# Mutating a minibinder against a UbiC transcription regulator-associated domain

The target is a UbiC transcription regulator-associated domain-containing protein from Corallococcus sicarius, possibly just one domain of it.

Target sequence: MWNAWVETWSGVALASGQERTQTMRIRHPNGPLEQRSTLRHRGAVPGTPGAVRLEWETALEGASYRQVVARSRELRCNTALVRNASDPCATEVLESASSVTTVELLTEPDTLRPLSVRTVRTEAFTVKGQPPVLQREARSFDFEWPRKAKRTTPR

The 69-residue starting minibinder: LRFPHAGESITFRFDDDGRLVGVRLRGASASSRRLAASIVRAAREHPDSEDDRELARSIERVLREFLAS

Here is the predicted structure of the unmutated complex.
Amino acid sequence: MWNAWVETWSGVALASGQERTQTMRIRHPNGPLEQRSTLRHRGAVPGTPGAVRLEWETALEGASYRQVVARSRELRCNTALVRNASDPCATEVLESASSVTTVELLTEPDTLRPLSVRTVRTEAFTVKGQPPVLQREARSFDFEWPRKAKRTTPR
Amino acid sequence: LRFPHAGESITFRFDDDGRLVGVRLRGASASSRRLAASIVRAAREHPDSEDDRELARSIERVLREFLAS
Repeated sequence: MWNAWVETWSGVALASGQERTQTMRIRHPNGPLEQRSTLRHRGAVPGTPGAVRLEWETALEGASYRQVVARSRELRCNTALVRNASDPCATEVLESASSVTTVELLTEPDTLRPLSVRTVRTEAFTVKGQPPVLQREARSFDFEWPRKAKRTTPR
Repeated sequence: LRFPHAGESITFRFDDDGRLVGVRLRGASASSRRLAASIVRAAREHPDSEDDRELARSIERVLREFLAS
């Protein structure tokens, strides 16, 4: 349903200031998985005529995600134990896990041109007896188009 | 406190014909460089495109794959 911003814009039911949250149950080899997704239309961008701001957040969290991650770690541990039967991975207990990704898109709906994309992915997990691990990755993509000039390419 | 989230940026510049004419990288990691390369490939598959939708769709596909990884 929320597969593509281009498809979303072409037939959008989401008005400025609105958001839509959906939870999907996803099959995963390591167990059932629940993904929460929120698409937000933030409306016009001050100082950038013709542009709108869209936000898309996806989250994997809670007990179902922890169980999937734990199974994944167990499988990797099985391989590690072949190399070293005393590998400490066999005694690790995963207490929590989450993965949240946020995308901010600035775009001109009339042309579908992207102006900027900012992404932030935050992954967190805690193994009992170890310090919590927080990994955050942020990226910014800017698209510079000729200002005031519309494409006039003959058709 | 000290996490590497603010230093990476990639800028794509287009000319009046919609062609990609420049890419600028700041602080890009290996994964960010691979993502940017995929966007460059997508833009070059549609040189002189009369339909901005095809370019936008290609960029969206690259971003969706990144988000799913």

All structures and binding changes here come from computational prediction, not measurement.

The binder's first strand pairs with target residues Ser140 to Glu144, laying binder Ile10, Phe12 and Phe14 against the target's Phe141, Phe143 and Trp145. Its second helix stretches from target Leu112 and Arg113, past Trp5, to Val103 and Arg121. Each design mutates the incumbent, the best binder so far.

## p.Glu60Ile and p.Leu63Ala

This design's predicted affinity falls sharply. Ile60 trades hydrogen bonds to the target backbone for packing on target Asn3 and Leu105, Ala63 no longer reaches target Val117, and the binder shifts. Shortening residue 63 may leave a hydrophobic gap.

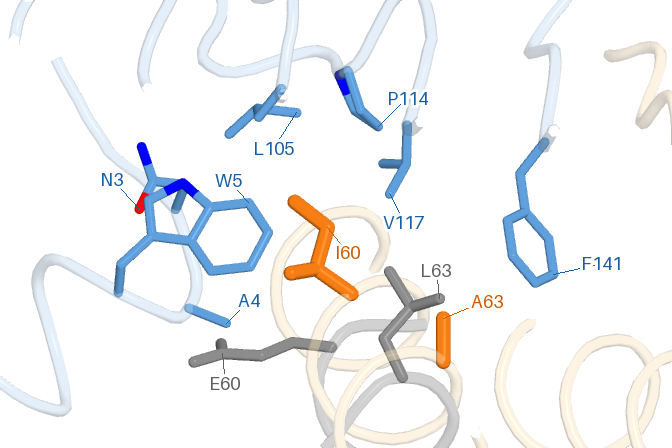
Mutations p.Glu60Ile and p.Leu63Ala near target Trp5 and Val117, with old side chains gray, new ones orange and target residues blue. Only one of the repeated predictions is pictured each time, with dashes for its possible hydrogen bonds; a bond that most other predictions lack is treated as absent in the text.

## p.Asp52His, p.Ile59Leu and p.Ala68Ser

The modelled interface binds about as well as before. His52 gives up the salt bridge to target Arg113 but rests against it and Trp145. Leu59 keeps target Phe143 and adds Pro114, while Ser68 makes no lasting contact. New packing may offset the lost charge pair.

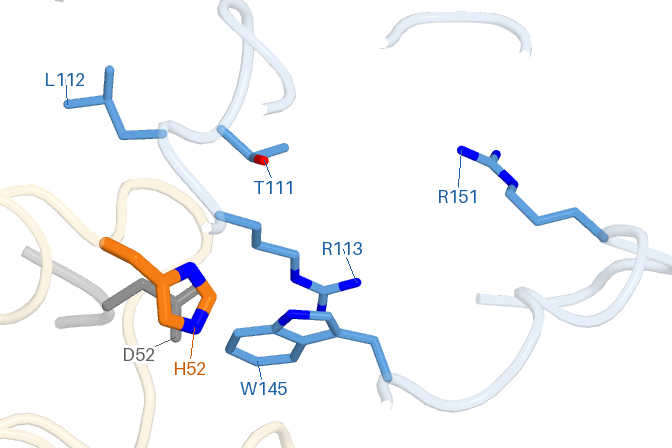
Mutation p.Asp52His beside target Arg113 and Trp145.

## p.Ser32Asp, p.Glu50Tyr and p.Ser69Tyr

These mutations are expected to impair binding severely. Originally, binder Ser32 hydrogen-bonds to target Arg139, Ser69 bonds through its backbone to target Arg121, and Glu50 grazes target Arg155. The mutant cannot be placed reliably, so contacts cannot explain the loss.

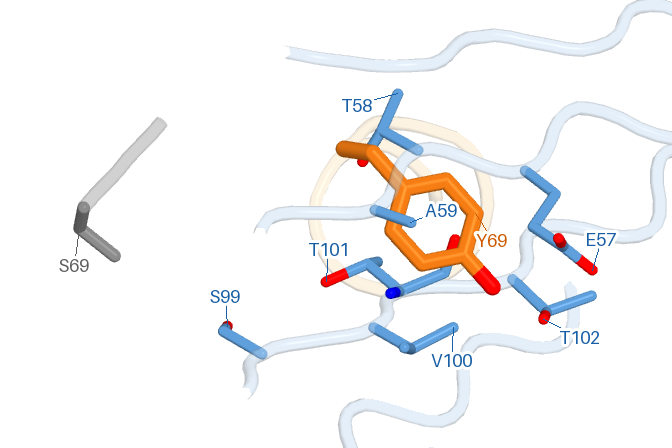
Mutation p.Ser69Tyr, overlaid on the incumbent's pose, near target Glu57 and Thr101.

## p.Ser31Glu, p.Glu50Trp and p.Arg53His

The predicted change in binding is a decrease. Trp50 gains packing around target Trp5 and Trp145, but His53 only brushes target Leu112, and binder Asp52 loses its salt bridge. Glu31 pairs with target Arg139 yet approaches the like-charged Glu137. These costs seem to outweigh the gains.

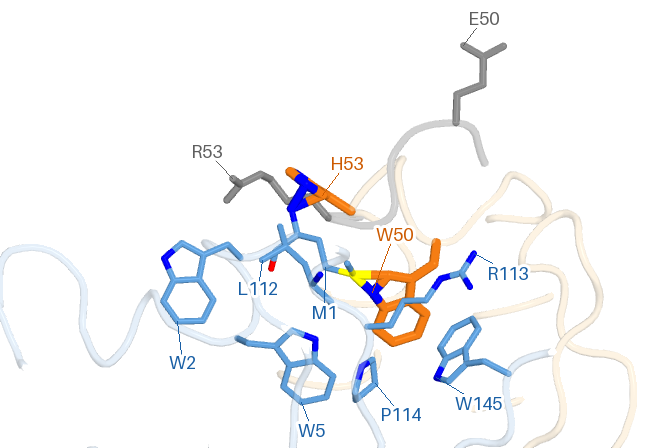
Mutations p.Glu50Trp and p.Arg53His near target Leu112 and Trp145, with the old binder overlaid on the new pose.

## p.Asp17Asn, p.Arg24Leu and p.Glu60Thr

Computed affinity holds roughly steady. Asn17 stays off the interface, Leu24 drops a salt bridge to target Glu144, and Thr60 hydrogen-bonds to target Trp5. The binder shifts and gains packing on target Leu112 and Phe143, perhaps compensating.

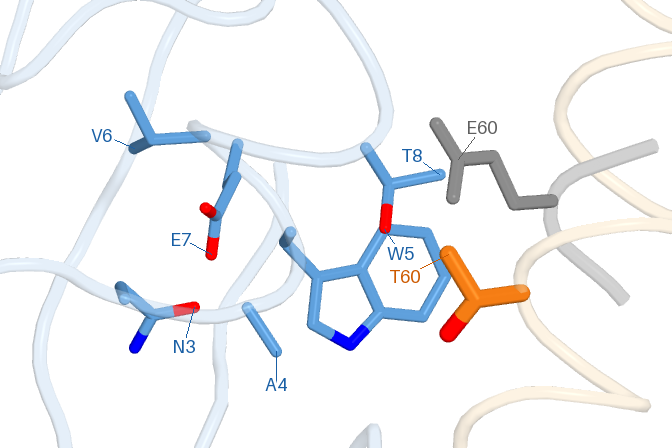
Mutation p.Glu60Thr beside target Ala4, Trp5 and Val6.

## p.Phe3Trp, p.Phe14Val and p.Arg53Met

This interface is predicted to bind far worse, and no dependable pose emerges. In the incumbent, Phe3 touches target Arg136, Phe14 target Phe143 and Trp145, and Arg53 target Val6 and Leu112. Disturbing any of these could matter.

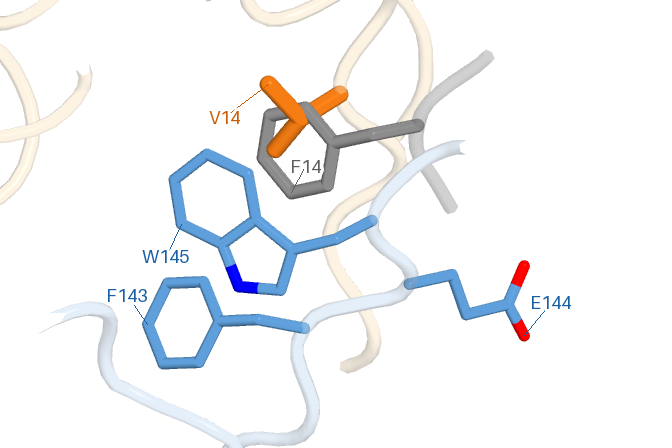
Mutation p.Phe14Val beside target Phe143 and Trp145.

## p.Pro4Tyr and p.Phe14Val

The pair is expected to weaken binding greatly, again leaving the pose uncertain. Binder Pro4 has no stable contact to lose, so suspicion falls on valine being too short to cover target Phe143 and Trp145, although Tyr4 could also interfere.

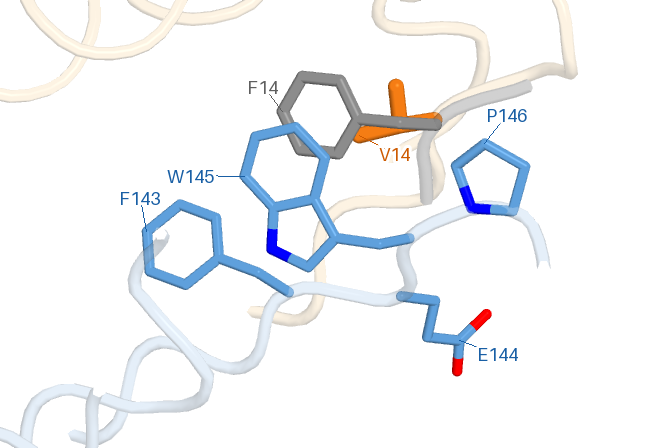
Mutation p.Phe14Val with target residues Phe143 through Pro146.

## p.Ala56Lys and p.Ile59Tyr

The prediction is a drop in binding. Lys56 leaves target Leu112, and Tyr59 moves from target Phe143 to Trp2. The binder shifts, breaking its salt bridge to target Arg113. The larger side chains may not fit beneath the helix.

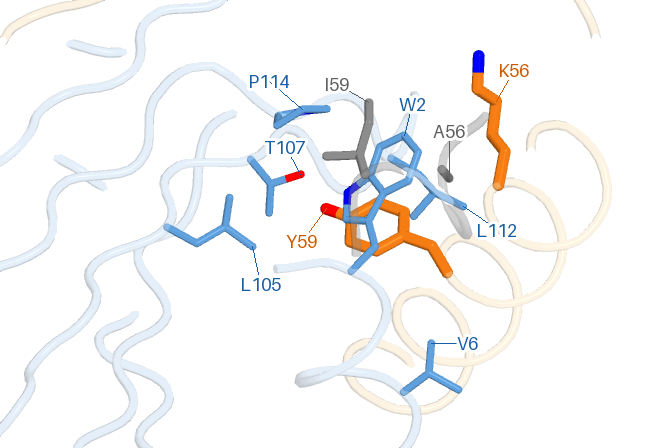
Mutations p.Ala56Lys and p.Ile59Tyr near target Trp2 and Leu112, with the old binder overlaid on the new pose.

## p.Glu50Leu and p.Phe66Asn

Predicted affinity decreases. Neither new residue holds on to the target. Binder Glu50 has little contact to begin with, so losing the Phe66 ring against target Arg139 is the likelier cause.

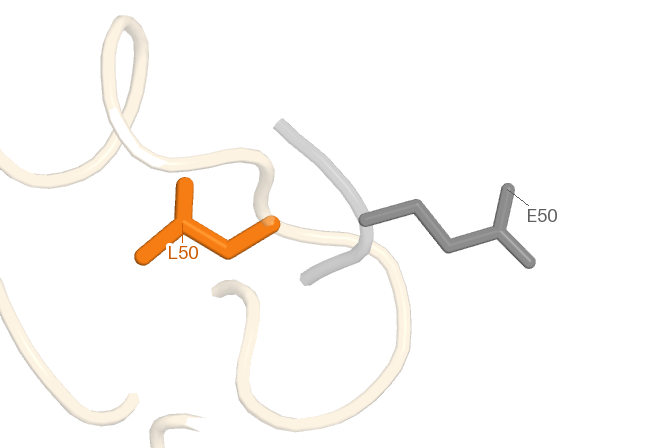
Mutation p.Glu50Leu, with the old binder overlaid on the new pose and no target residue near enough to draw.

## p.Ile10Met, p.Ala56Asp and p.Phe66Gln

The modelled interface binds worse. Met10 preserves the strand pairing, but Gln66 only skims target Arg121 and Arg139, and Asp56 moves to target Met1 and Trp2. The shifted helix loses contacts with target Leu112 and Arg113, suggesting that charge suits position 56 poorly.

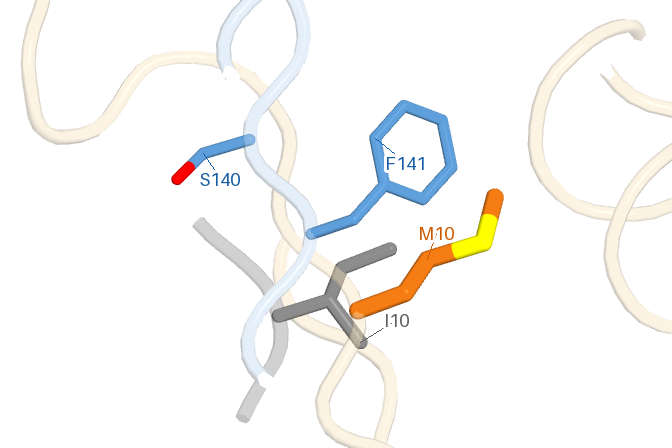
Mutation p.Ile10Met beside target Ser140 and Phe141.

## p.His5Asn, p.Gly7Asp and p.Ala56Ser

These mutations are predicted to improve binding, and all three carry forward in a new incumbent. Asn5 loosens its contact with target Ala138, but Asp7 hydrogen-bonds to that residue's backbone, extending the strand pairing. Ser56 stays against target Leu112 and adds a hydrogen bond to its backbone. Either addition could explain the gain.

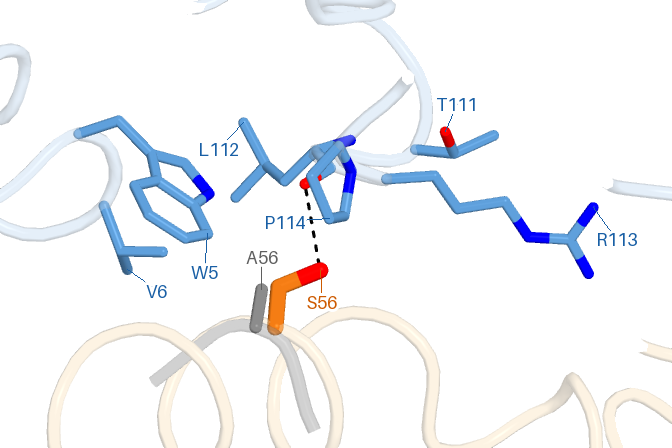
Mutation p.Ala56Ser beside target Thr111, Leu112 and Arg113.

## p.Leu20Ile and p.Leu67Ile

The computed change in binding is negligible, so the incumbent stays. Ile20 lies off the interface, and Ile67 meets target Val103 and Thr119 much as leucine does, as befits a conservative swap.

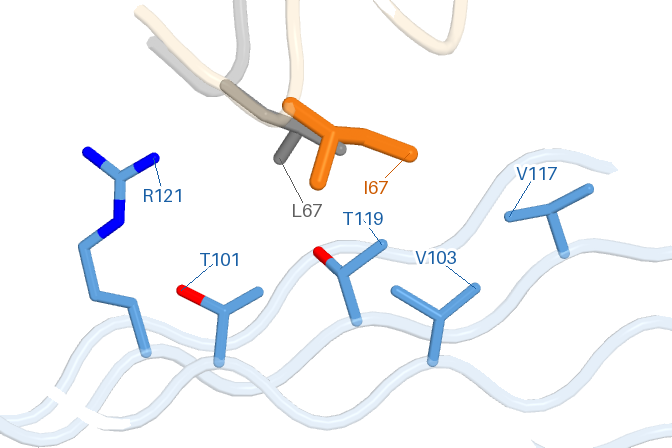
Mutation p.Leu67Ile beside target Val103, Thr119 and Arg121.

## p.Phe3Trp, p.Pro4Lys and p.Phe14Val

Predicted affinity plunges, with no trustworthy pose. The incumbent's Phe3 now lies across target Thr102 to Glu104, Arg118 and Val120, and its Pro4 also touches Val120. Every design containing Val14 fares this way, which implicates the mutation without isolating it.

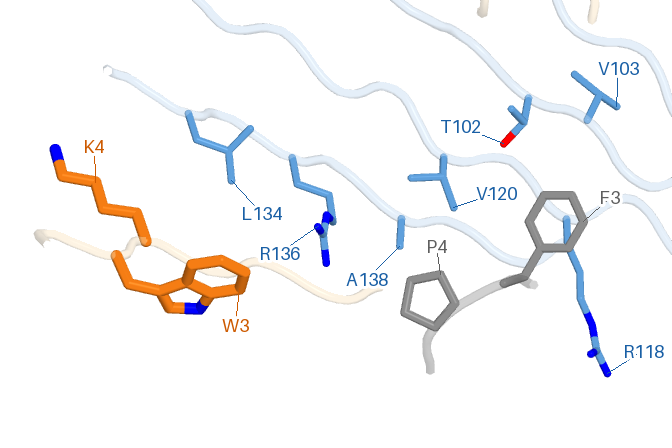
Mutations p.Phe3Trp and p.Pro4Lys, overlaid on the incumbent's pose, near target Arg118 and Val120.

## p.Phe3Leu and p.Phe12Tyr

This interface is expected to bind far worse, and its geometry is unresolved. Leu3 may cover less of the patch around target Val120, while Tyr12 may push a hydroxyl into the nonpolar contact with target Phe143. Both explanations are tentative.

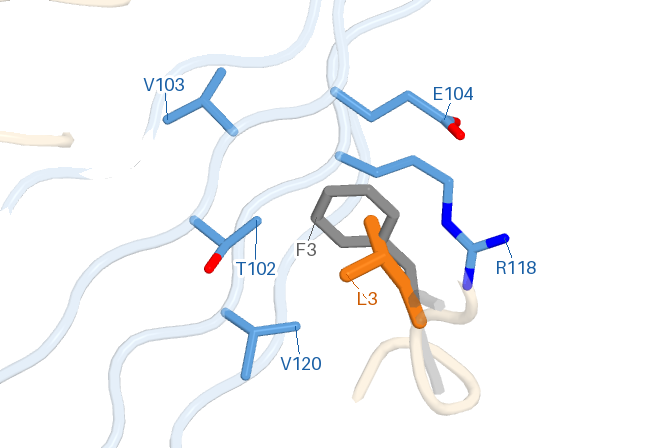
Mutation p.Phe3Leu beside target Thr102, Arg118 and Val120.

## p.Leu1Phe, p.Ser56Arg and p.Phe66Asn

Together these badly impair modelled binding. Phe1 finds no stable partner, Arg56 loses the hydrogen bond and most packing with target Leu112, and Asn66 leaves target Arg139. This fits a preference for a small residue at 56 and a ring at 66.

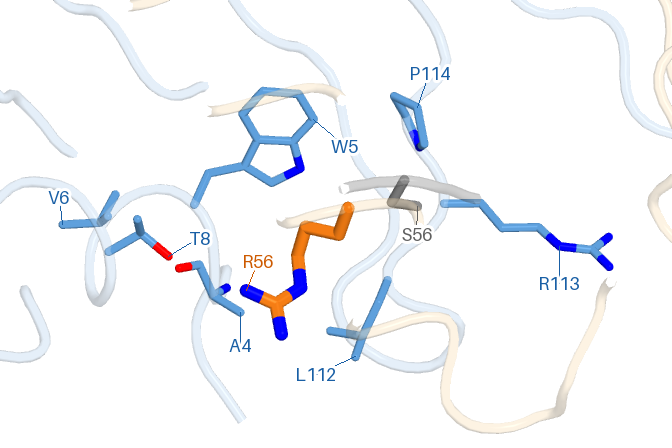
Mutation p.Ser56Arg near target Trp5 and Leu112.

## p.Glu60Leu and p.Leu63Met

The prediction is a rise in binding, making this design the incumbent. Leu60 exchanges a hydrogen bond to target Ala4 for a place among target Trp5, Leu105, Leu112 and Pro114. Met63 keeps target Trp5 and Phe141 and adds Val117 and Phe143. The pair seems to fill a hydrophobic surface that the earlier isoleucine and alanine leave partly empty.

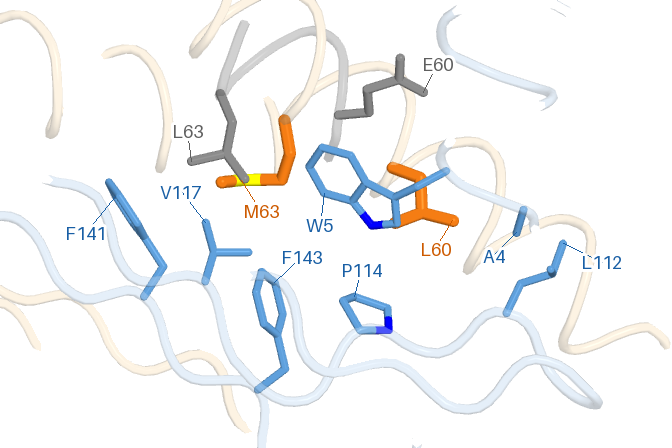
Mutations p.Glu60Leu and p.Leu63Met among target Trp5, Leu112, Val117 and Phe143.

## The resulting binder

The best design overall combines p.His5Asn, p.Gly7Asp, p.Ala56Ser, p.Glu60Leu and p.Leu63Met. It is predicted to bind far better than the start, through a confidently modelled interface.

Final sequence: LRFPNADESITFRFDDDGRLVGVRLRGASASSRRLAASIVRAAREHPDSEDDRELSRSILRVMREFLAS

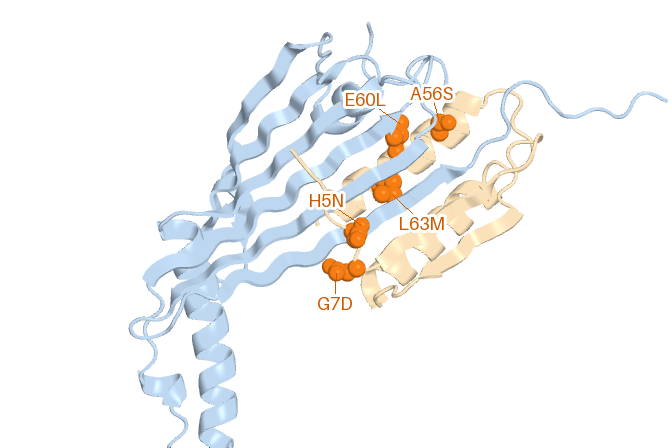
The final complex, with the target pale blue, the binder pale orange and side chains that differ from the start as orange spheres.

## What this target wants

The predictions favor a binder strand paired along target Ala138 to Glu144, with Asp7 extending the pairing and Ile10, Phe12 and Phe14 covering the target's aromatic residues. Binder Phe3 covers a further patch around target Val120.

On the binder's second helix, they favor a small, uncharged residue at 56, whose serine finally bonds to the backbone of target Thr111. Sizeable aliphatic side chains suit 59, 60, 63 and 67, and phenylalanine suits 66.

Because the mutations come in groups, each preference is an inference. Still, the predictions argue against replacing the binder's interface phenylalanines, shrinking residue 63, or putting bulk or charge at 56.